# Antibody Fv mutants against a GSKIP domain-containing protein from Polyporaceae

Target (residues cited without a prefix): MSSPAYQQSEPSSFTREELERALIENSYGISSFELMSSSPLKATARVVLLEGEPIIISLTSRGPSEPPVDPDLDSETVFETLEQLLQTVSPQYESAKRNALLAKLEALASDST

Starting Fv (heavy chain H: and light chain L:, each numbered sequentially): VH: QVQLQESGPGLVAPSQSLSITCTVSGFSLTLNEVNWVRQPPGKGLEWLGMINISGISKYNSALKSRLSISKDNSKSQVFLKMNSLHTDDTARYYCARSRAGPMDYWGQGTTVTVSS VL: DIVLTQSPASLSASVGETVTITCRASGNISDELAWYQQKQGKSPQLLVYYMDKLADGVPSRFSGSGSGTQYSLKINSLQPDDFGSYYCQHYYKYLYTFGGGTKLEIK

Modelled complex:
Amino acid sequence: MSSPAYQQSEPSSFTREELERALIENSYGISSFELMSSSPLKATARVVLLEGEPIIISLTSRGPSEPPVDPDLDSETVFETLEQLLQTVSPQYESAKRNALLAKLEALASDST
Amino acid sequence: QVQLQESGPGLVAPSQSLSITCTVSGFSLTLNEVNWVRQPPGKGLEWLGMINISGISKYNSALKSRLSISKDNSKSQVFLKMNSLHTDDTARYYCARSRAGPMDYWGQGTTVTVSS
Amino acid sequence: DIVLTQSPASLSASVGETVTITCRASGNISDELAWYQQKQGKSPQLLVYYMDKLADGVPSRFSGSGSGTQYSLKINSLQPDDFGSYYCQHYYKYLYTFGGGTKLEIK
């Protein structure tokens, strides 16, 4: 079985790659994530918060947001960063990020290099 | 290629503890959850617990007091410990990967027999 | 905790028949339901997730359906390789529970 060595994401994957990178960078502050389908202008992911609640996060050129539950009644809040979104929706996020940062600093100090 | 492989003791005496190691390859434990599932002979599947990408563990409420799940991201290993074994804990034990959803890759499982 | 009640517990059918297995949840699981196939002596394999999405490589004669608390797995035109056990499982809100299983046997 051959691997398509040059096979790559479609052009719409630019927003998908950016959302994935942001989620990886914030992995200390979430339980899990899975990227969903995307379009040229919008990427989405299912994200499980540290509290256990699954949410949908969308990313467009305007920034990350949660899609409204009822688009006829609810407005969409768009954040500048995924960190701001997570800080707003996940009470445990800031302490988890802080603990992860402290653990990195402790690991570097013990490595003595 | 995603793989999971369980390694356990085979035979354990009642009242002692069980330790099983799941060694994973083809994916990172910093981006994927790992679940533990067991199956007694001739019976169905029972979810035991999981450890998420942040290193937080969740457990089956009926077994929570006896279970501990931990991992070492750098060694690509996940550990299951179960205390106070009974003969009813005889089962095949699996580890399985998930990503905010169902378990898409499973190990072959390892059989643990709890017997005097 | 949400309980999954799977029925029937066992089912006999012939090659070429169509069968349906059901899974009832004790509470709403928002379609976060999966189906697994387990052949004798093998590890479970994912068939369906999020109620009706087929896992990679799963033949289209398998289909999932349902909503709310009632879910089904349908297998059209049974093949010899389809005999074995089937489990439903929810993953709603980070709680993972399996149904009791359905053993599908050759008639």

All structures and effects here are computed, so a prediction rather than an assay decides each outcome.

## 1. H:A100D

H:A100, in CDR-H3, lies against target S32 and F33, and its backbone hydrogen-bonds to S32 and R46. Mutation to aspartate is predicted to be damaging relative to the template (the best design so far, here the starting Fv), which is retained. The model cannot place the mutant reliably. A carboxylate may be hard to bury in the close fit that a methyl group occupies.

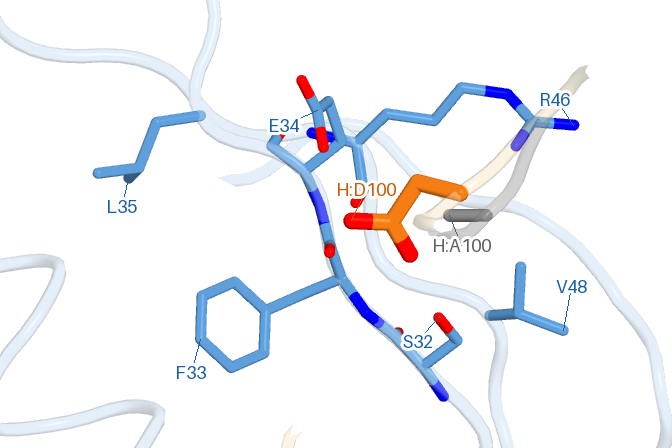
H:A100D overlaid on the template pose, with the old side chain gray, the new one orange, and target residues, including S32, F33 and R46, blue. Dashes in these pictures mark polar contacts in a single prediction; some don't hold up in repeat predictions, and the text doesn't count them.

## 2. L:Y91G

L:Y91, in CDR-L3, only grazes target R46. The glycine mutant scores above the template and replaces it.

Glycine makes no lasting contact, but L:Y50 now lies against R46 and hydrogen-bonds to it, and L:K93 meets G52. L:Y94 loses its contact with V48 and its bond to the S31 backbone. Removing the ring plausibly makes room for L:Y50 to engage the arginine.

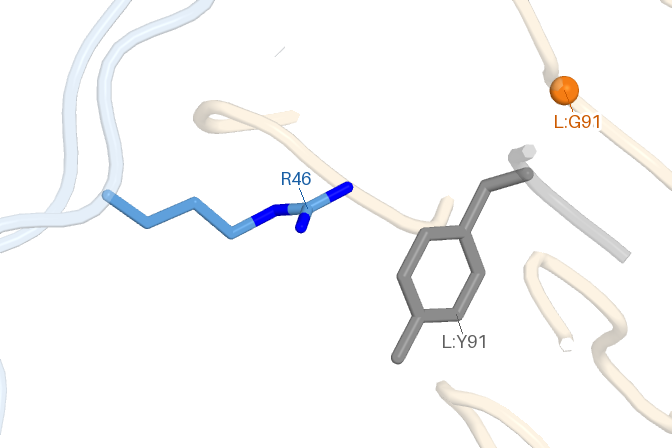
L:Y91G beside target R46.

## 3. H:R99Q

H:R99, in CDR-H3, rests against target E34. Glutamine here is predicted to be strongly damaging, and the template stands. No dependable binding mode emerges. Losing a positive charge beside the glutamate may matter in this background, although the arginine forms no modelled salt bridge.

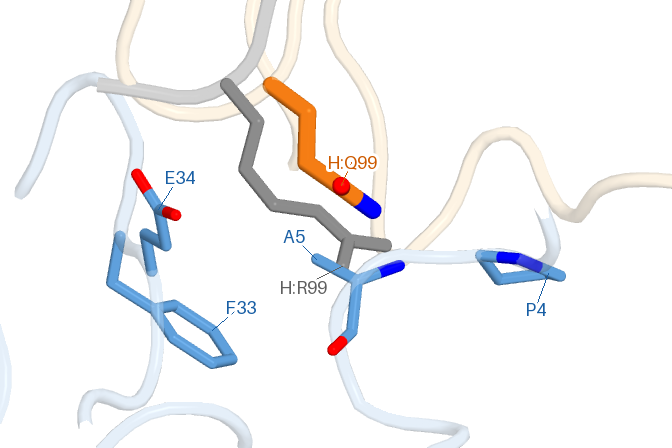
H:R99Q with target F33 and E34.

## 4. H:N52S

H:N52, in CDR-H2, touches target S31 and hydrogen-bonds to it. The serine mutant scores below the template and is dropped. Its placement is uncertain; with the present neighbours, the shorter side chain may be unable to maintain the bond to S31.

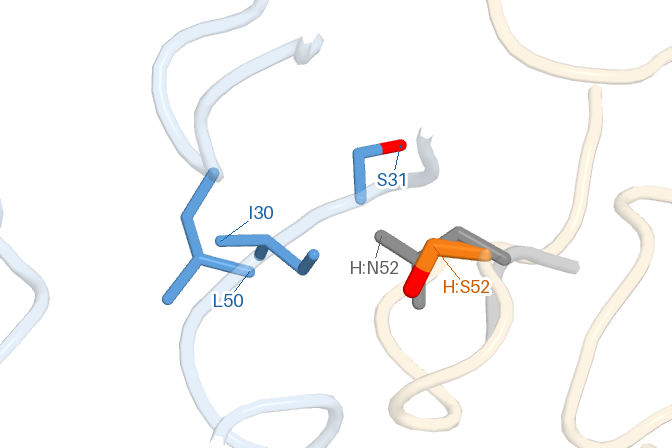
H:N52S near target I30, S31 and L50.

## 5. H:I53V, H:S54N and L:Y94F

In CDR-H2, H:I53 contacts target S27 and the I30–F33 stretch and pairs backbone to backbone with S31, while H:S54 touches Y28. In CDR-L3, L:Y94 hydrogen-bonds to S31 and lies against E51 and G52.

Together, the mutations score far below the template and are discarded. The complex is not modelled with confidence. Valine trims a well-used hydrophobic side chain, asparagine adds bulk and phenylalanine lacks the tyrosine hydroxyl, but their effects cannot be separated.

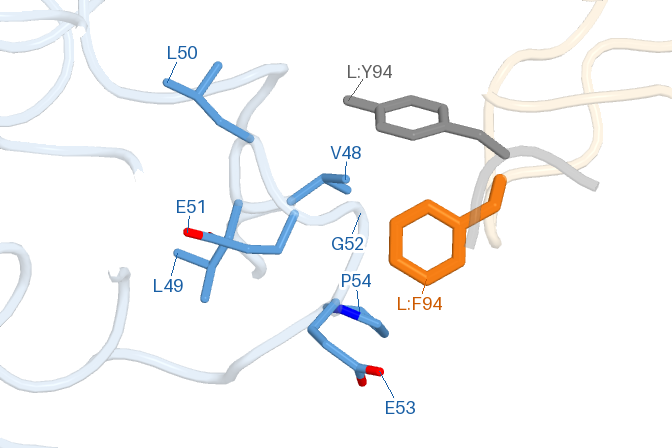
L:Y94F beside target residues V48 to P54.

## 6. H:N52F

Phenylalanine replaces H:N52, the hydrogen-bond partner of target S31. The predicted effect is severely damaging, so the template keeps its asparagine. The mutant finds no reliable pose. The ring offers no equivalent hydrogen bond and is probably too large for the space beside S31.

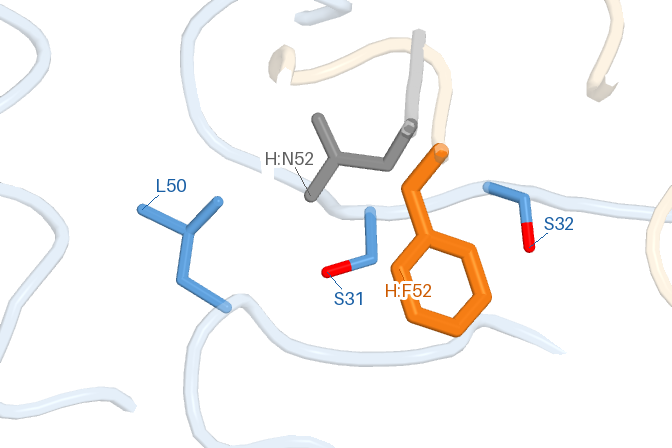
H:N52F with target S31, S32 and L50.

## 7. H:R99K

Lysine takes the place of H:R99, which lies against target E34. The mutation is predicted to be tolerated, with essentially no change, and is not adopted. Lysine keeps the E34 contact, suggesting that this template accepts either long, cationic side chain.

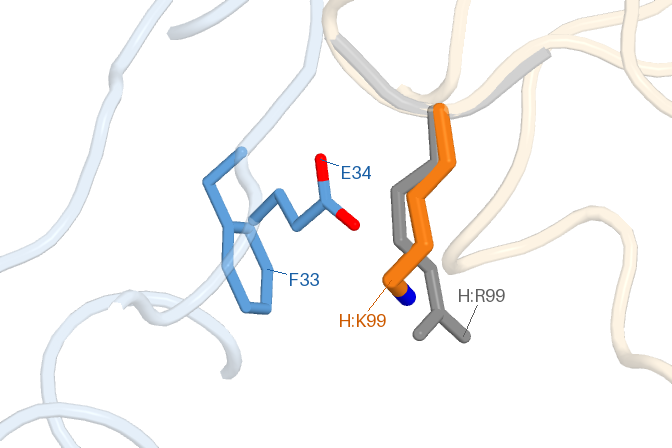
H:R99K with target F33 and E34.

## 8. H:I53Q

H:I53 covers target S27 and I30–F33, where a loop runs into a strand. With glutamine, the mutant scores far below the template and is set aside. Its binding mode is unresolved. A flexible, polar amide is probably a poor substitute for a branched hydrocarbon next to I30 and F33.

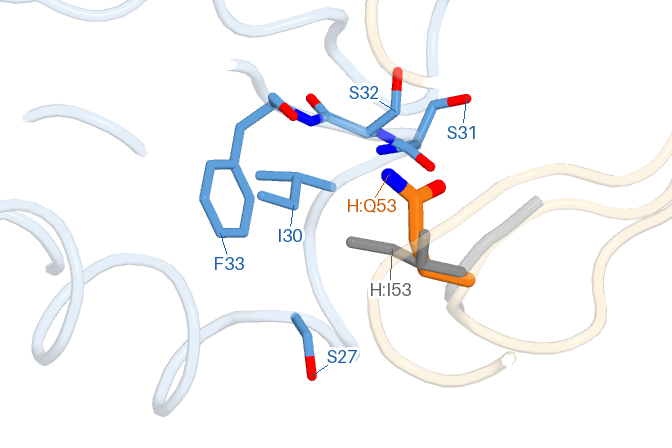
H:I53Q overlaid on the template pose, with target S27 and I30 to F33.

## 9. H:A100I

Isoleucine replaces H:A100, which sits against the target strand at S32 and F33. This is predicted to be highly damaging, and the alanine stays. No trustworthy pose is obtained. Since a charged and a hydrophobic replacement both do harm, limited space is the likelier constraint.

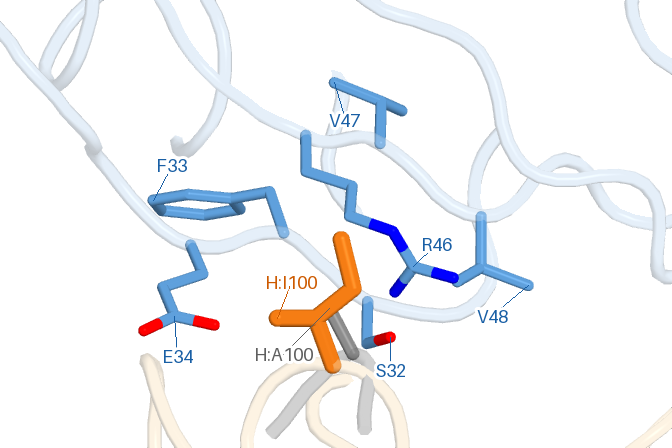
H:A100I among target S32, F33, E34, R46 and V48.

## 10. H:I53T, L:Y92F and L:Y94S

H:I53 spans target S27 and I30–F33. In CDR-L3, L:Y92 touches P54, and L:Y94 contacts S31, E51 and G52. The triple mutant scores far below the template and is not kept.

The model gives it no settled position. Threonine makes H:53 smaller and more polar, and serine removes the L:Y94 ring, so both loops may lose their fit. No single mutation can be blamed.

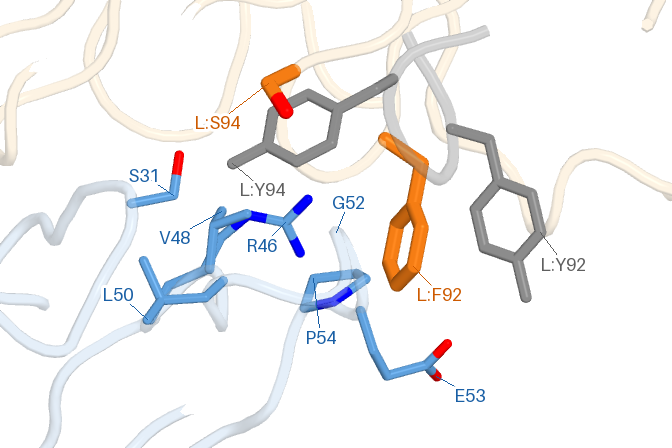
L:Y94S and L:Y92F overlaid on the template pose, near target S31, L50, G52 and P54.

## 11. H:E33I

H:E33, in CDR-H1, hydrogen-bonds to target S31 and S32 and rests on S32. Isoleucine is predicted to be advantageous, and this mutant becomes the template.

H:I33 keeps the S32 contact without the hydrogen bonds. The backbone bond to S32 passes from H:A100, which loses touch with that serine, to H:R99. L:Y94 gains contact with L50, while L:K93 loses its salt bridge to E53. Burying the carboxylate may have cost more than its hydrogen bonds returned.

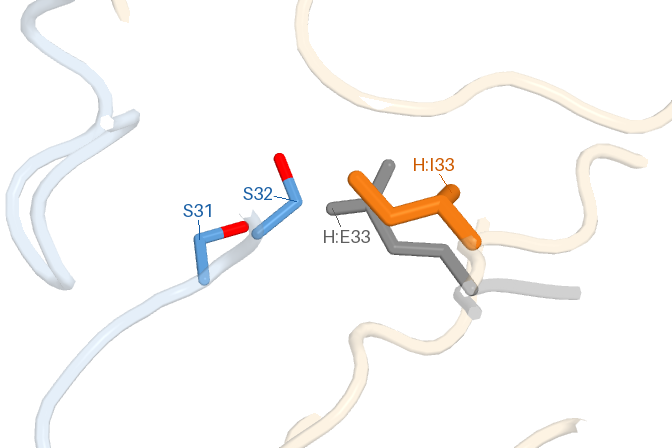
H:E33I against target S31 and S32.

## 12. H:N52S, H:R99Q and L:L95P

H:N52 now touches target S31 without a hydrogen bond. H:R99 contacts E34 and bonds to S32 through its backbone, and L:L95, in CDR-L3, has no persistent target contact. The combination scores above the template, and all three mutations are carried forward.

Serine and glutamine keep their predecessors' contacts, and proline adds none. The pose shifts: H:I33 reaches S31, H:I56 meets L50, and H:S54 exchanges its Y28 contact for a hydrogen bond to the S27 backbone. L:Y92 leaves P54, and L:K93 loses a backbone bond to G52.

H:N52S and H:R99Q were each damaging alone on the earlier template. The intervening H:E33I, a stiffening of CDR-L3 by proline, or their own pairing could account for the reversal; none is isolated.

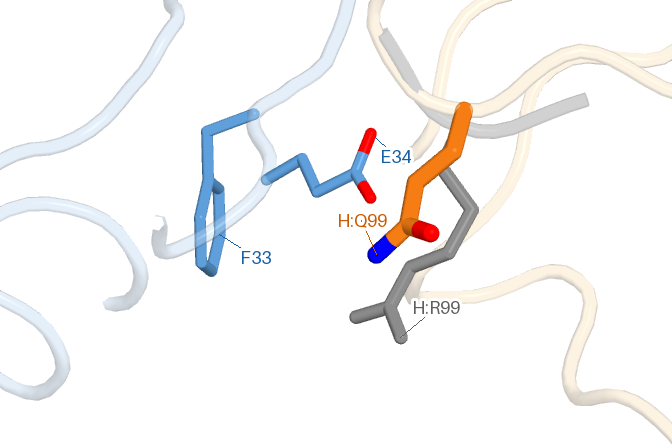
H:R99Q with target F33 and E34.

## 13. H:A100I

In the current template, H:A100 lies against target F33, E34 and R46. The isoleucine mutant scores far below it and is rejected. Isoleucine touches the same residues, and H:Q99 gains a hydrogen bond to the F33 backbone. These contacts do not explain the drop, though crowding would fit the earlier results here.

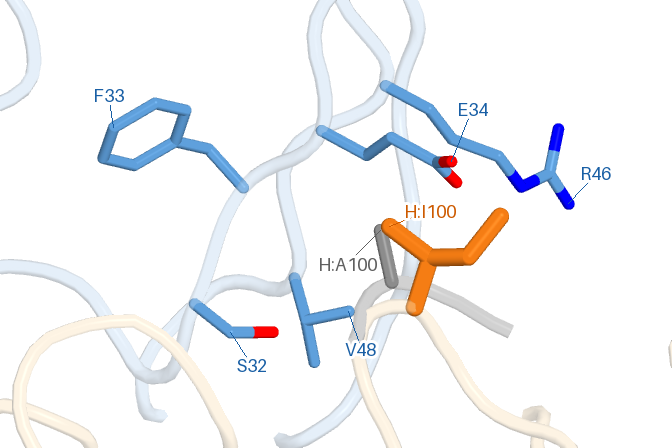
H:A100I among target F33, E34, R46 and V48.

## 14. H:G55S, H:S57A and L:D31T

H:G55 and H:S57 lie in CDR-H2 and L:D31 in CDR-L1, and none holds a contact with the target. The mutations are predicted to be jointly tolerated, scoring level with the template, which is unchanged. The new side chains also stay clear of the target, which probably explains the neutral result.

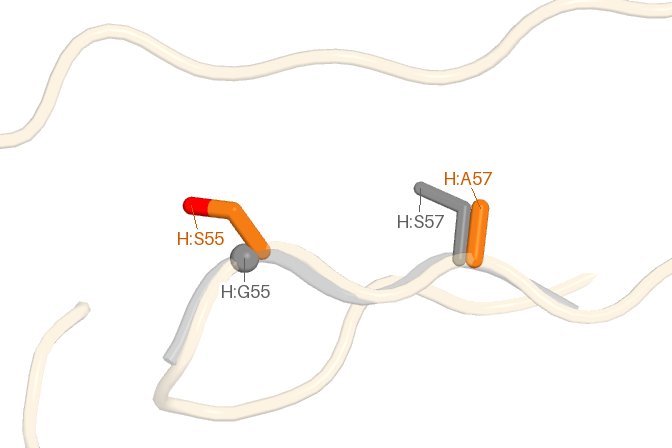
H:G55S and H:S57A, with no target residue close enough to draw.

## 15. H:Q99R, L:Y50T and L:Y96R

H:Q99 contacts target E34 and bonds to S32 through its backbone. L:Y50, in CDR-L2, lies against R46 and hydrogen-bonds to it, and L:Y96, in CDR-L3, touches G52 and bonds to its backbone. This mutant is predicted to be very damaging, and the template is retained.

The Fv moves to a different pose. H:R99 touches I55 and forms salt bridges with E53 and E66, L:R96 pairs with D70, and L:T50 has no stable partner. H:I53 loses I30 and S31, and H:A100 loses F33. The arginines may draw the Fv toward acidic patches once the tyrosine anchors are gone, and the new salt bridges do not compensate.

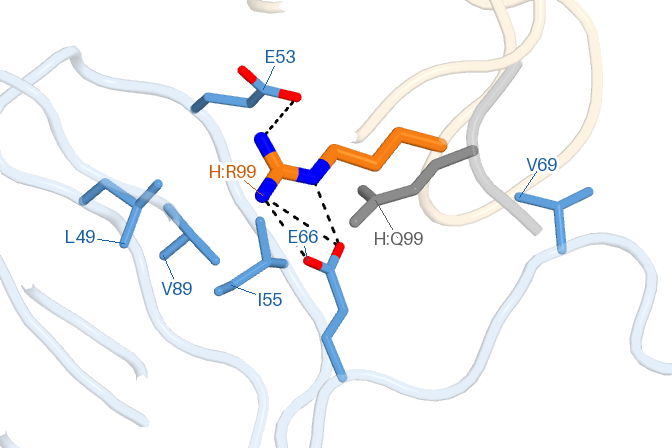
H:Q99R, with the template overlaid on the mutant's pose, near target E53, I55 and E66.

## 16. H:S54G, L:D31T and L:M51A

H:S54 hydrogen-bonds to the backbone of target S27, whereas L:D31 and the CDR-L2 residue L:M51 make no regular contact. The mutant scores about the same as the template and is not taken forward. H:G54 only brushes S27 and Y28, and the new light-chain residues remain uninvolved. The bond to S27 therefore appears dispensable, at least in this combination.

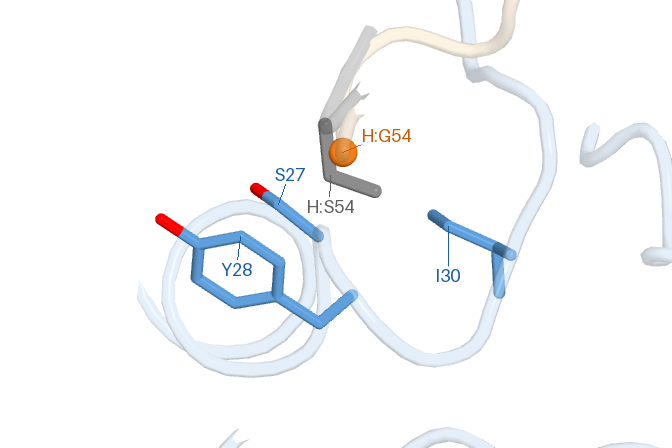
H:S54G near target S27, Y28 and I30.

## 17. H:S57A

H:S57, in CDR-H2, has no consistent partner on the target. Alanine is predicted to be tolerated, bringing no real change, and the template stays. It makes no contact either, so the hydroxyl seems to contribute little.

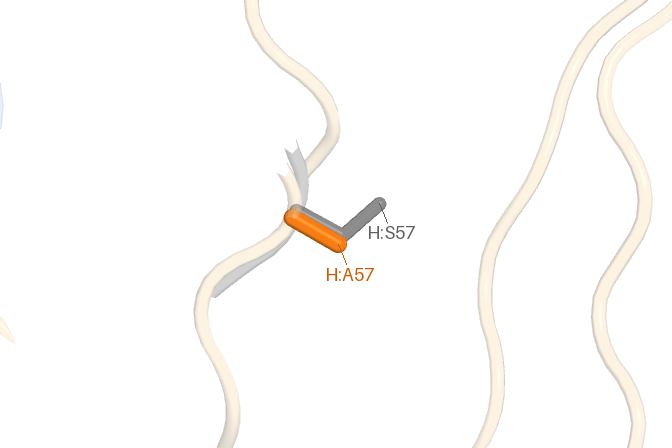
H:S57A, with no target residue within drawing range.

## 18. H:I33E, H:Q99K and L:Y94N

H:I33 rests on target S31 and S32, and H:Q99 contacts E34 and bonds to S32 through its backbone. L:Y94 hydrogen-bonds to S31, covers L50, E51 and G52, and pairs with the E51 backbone. The mutant scores far below the template and is discarded.

H:E33 restores hydrogen bonds to both serines. H:K99 keeps the E34 contact, but the backbone bond to S32 returns to H:A100, and H:S54 regains Y28. L:N94 retains only its interactions with E51. Reburying a charge and losing the aromatic ring are both plausible costs, although their shares are unknown.

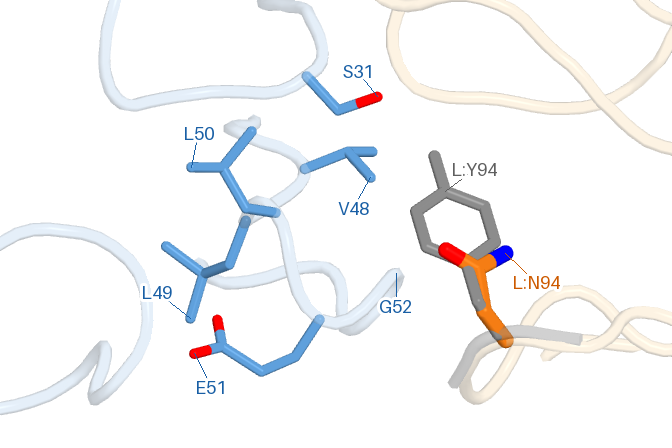
L:Y94N with target S31 and V48 to G52.

## Final design and target preferences

The best design is mutant 12, which carries H:E33I, H:N52S, H:R99Q, L:Y91G and L:L95P. It scores far above the starting Fv, and its interface is predicted with confidence.

Final Fv: VH: QVQLQESGPGLVAPSQSLSITCTVSGFSLTLNIVNWVRQPPGKGLEWLGMISISGISKYNSALKSRLSISKDNSKSQVFLKMNSLHTDDTARYYCARSQAGPMDYWGQGTTVTVSS VL: DIVLTQSPASLSASVGETVTITCRASGNISDELAWYQQKQGKSPQLLVYYMDKLADGVPSRFSGSGSGTQYSLKINSLQPDDFGSYYCQHGYKYPYTFGGGTKLEIK

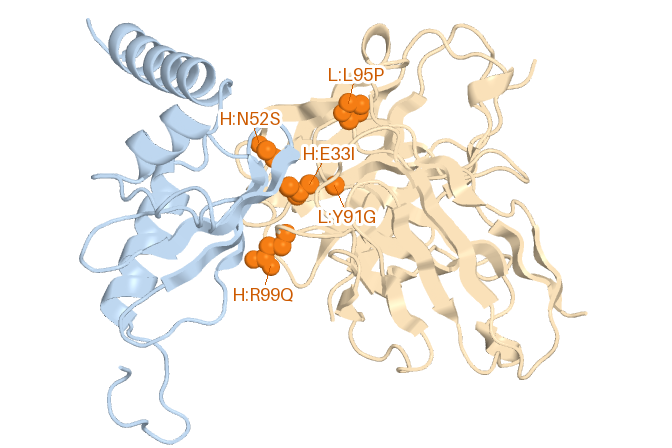
The final complex, with the target pale blue, the binder pale orange and side chains that differ from the start as orange spheres.

The predictions favor close, largely uncharged cover of the target's S31–E34 strand. Isoleucine suits H:33 and H:53, the latter also pairing with the S31 backbone, and H:100 does best as a small alanine. H:S52 and H:Q99 are favored only in the combination of mutant 12; the earlier background prefers asparagine at H:52 and arginine or lysine at H:99.

On the light chain, the predictions favor glycine at L:91, with L:Y50 and the salt-bridging L:E32 holding R46. L:Y94 covers the L50–G52 turn and L:Y96 bonds to G52. Every mutant replacing one of these three tyrosines scores far lower, though always alongside other mutations. H:54, H:55, H:57, L:31 and L:51 tolerate the modest changes tried.

The predictions argue against larger residues at H:100, an aromatic ring at H:52, a polar side chain at H:53, a carboxylate at H:33, and trading the contacts along the strand for salt bridges elsewhere.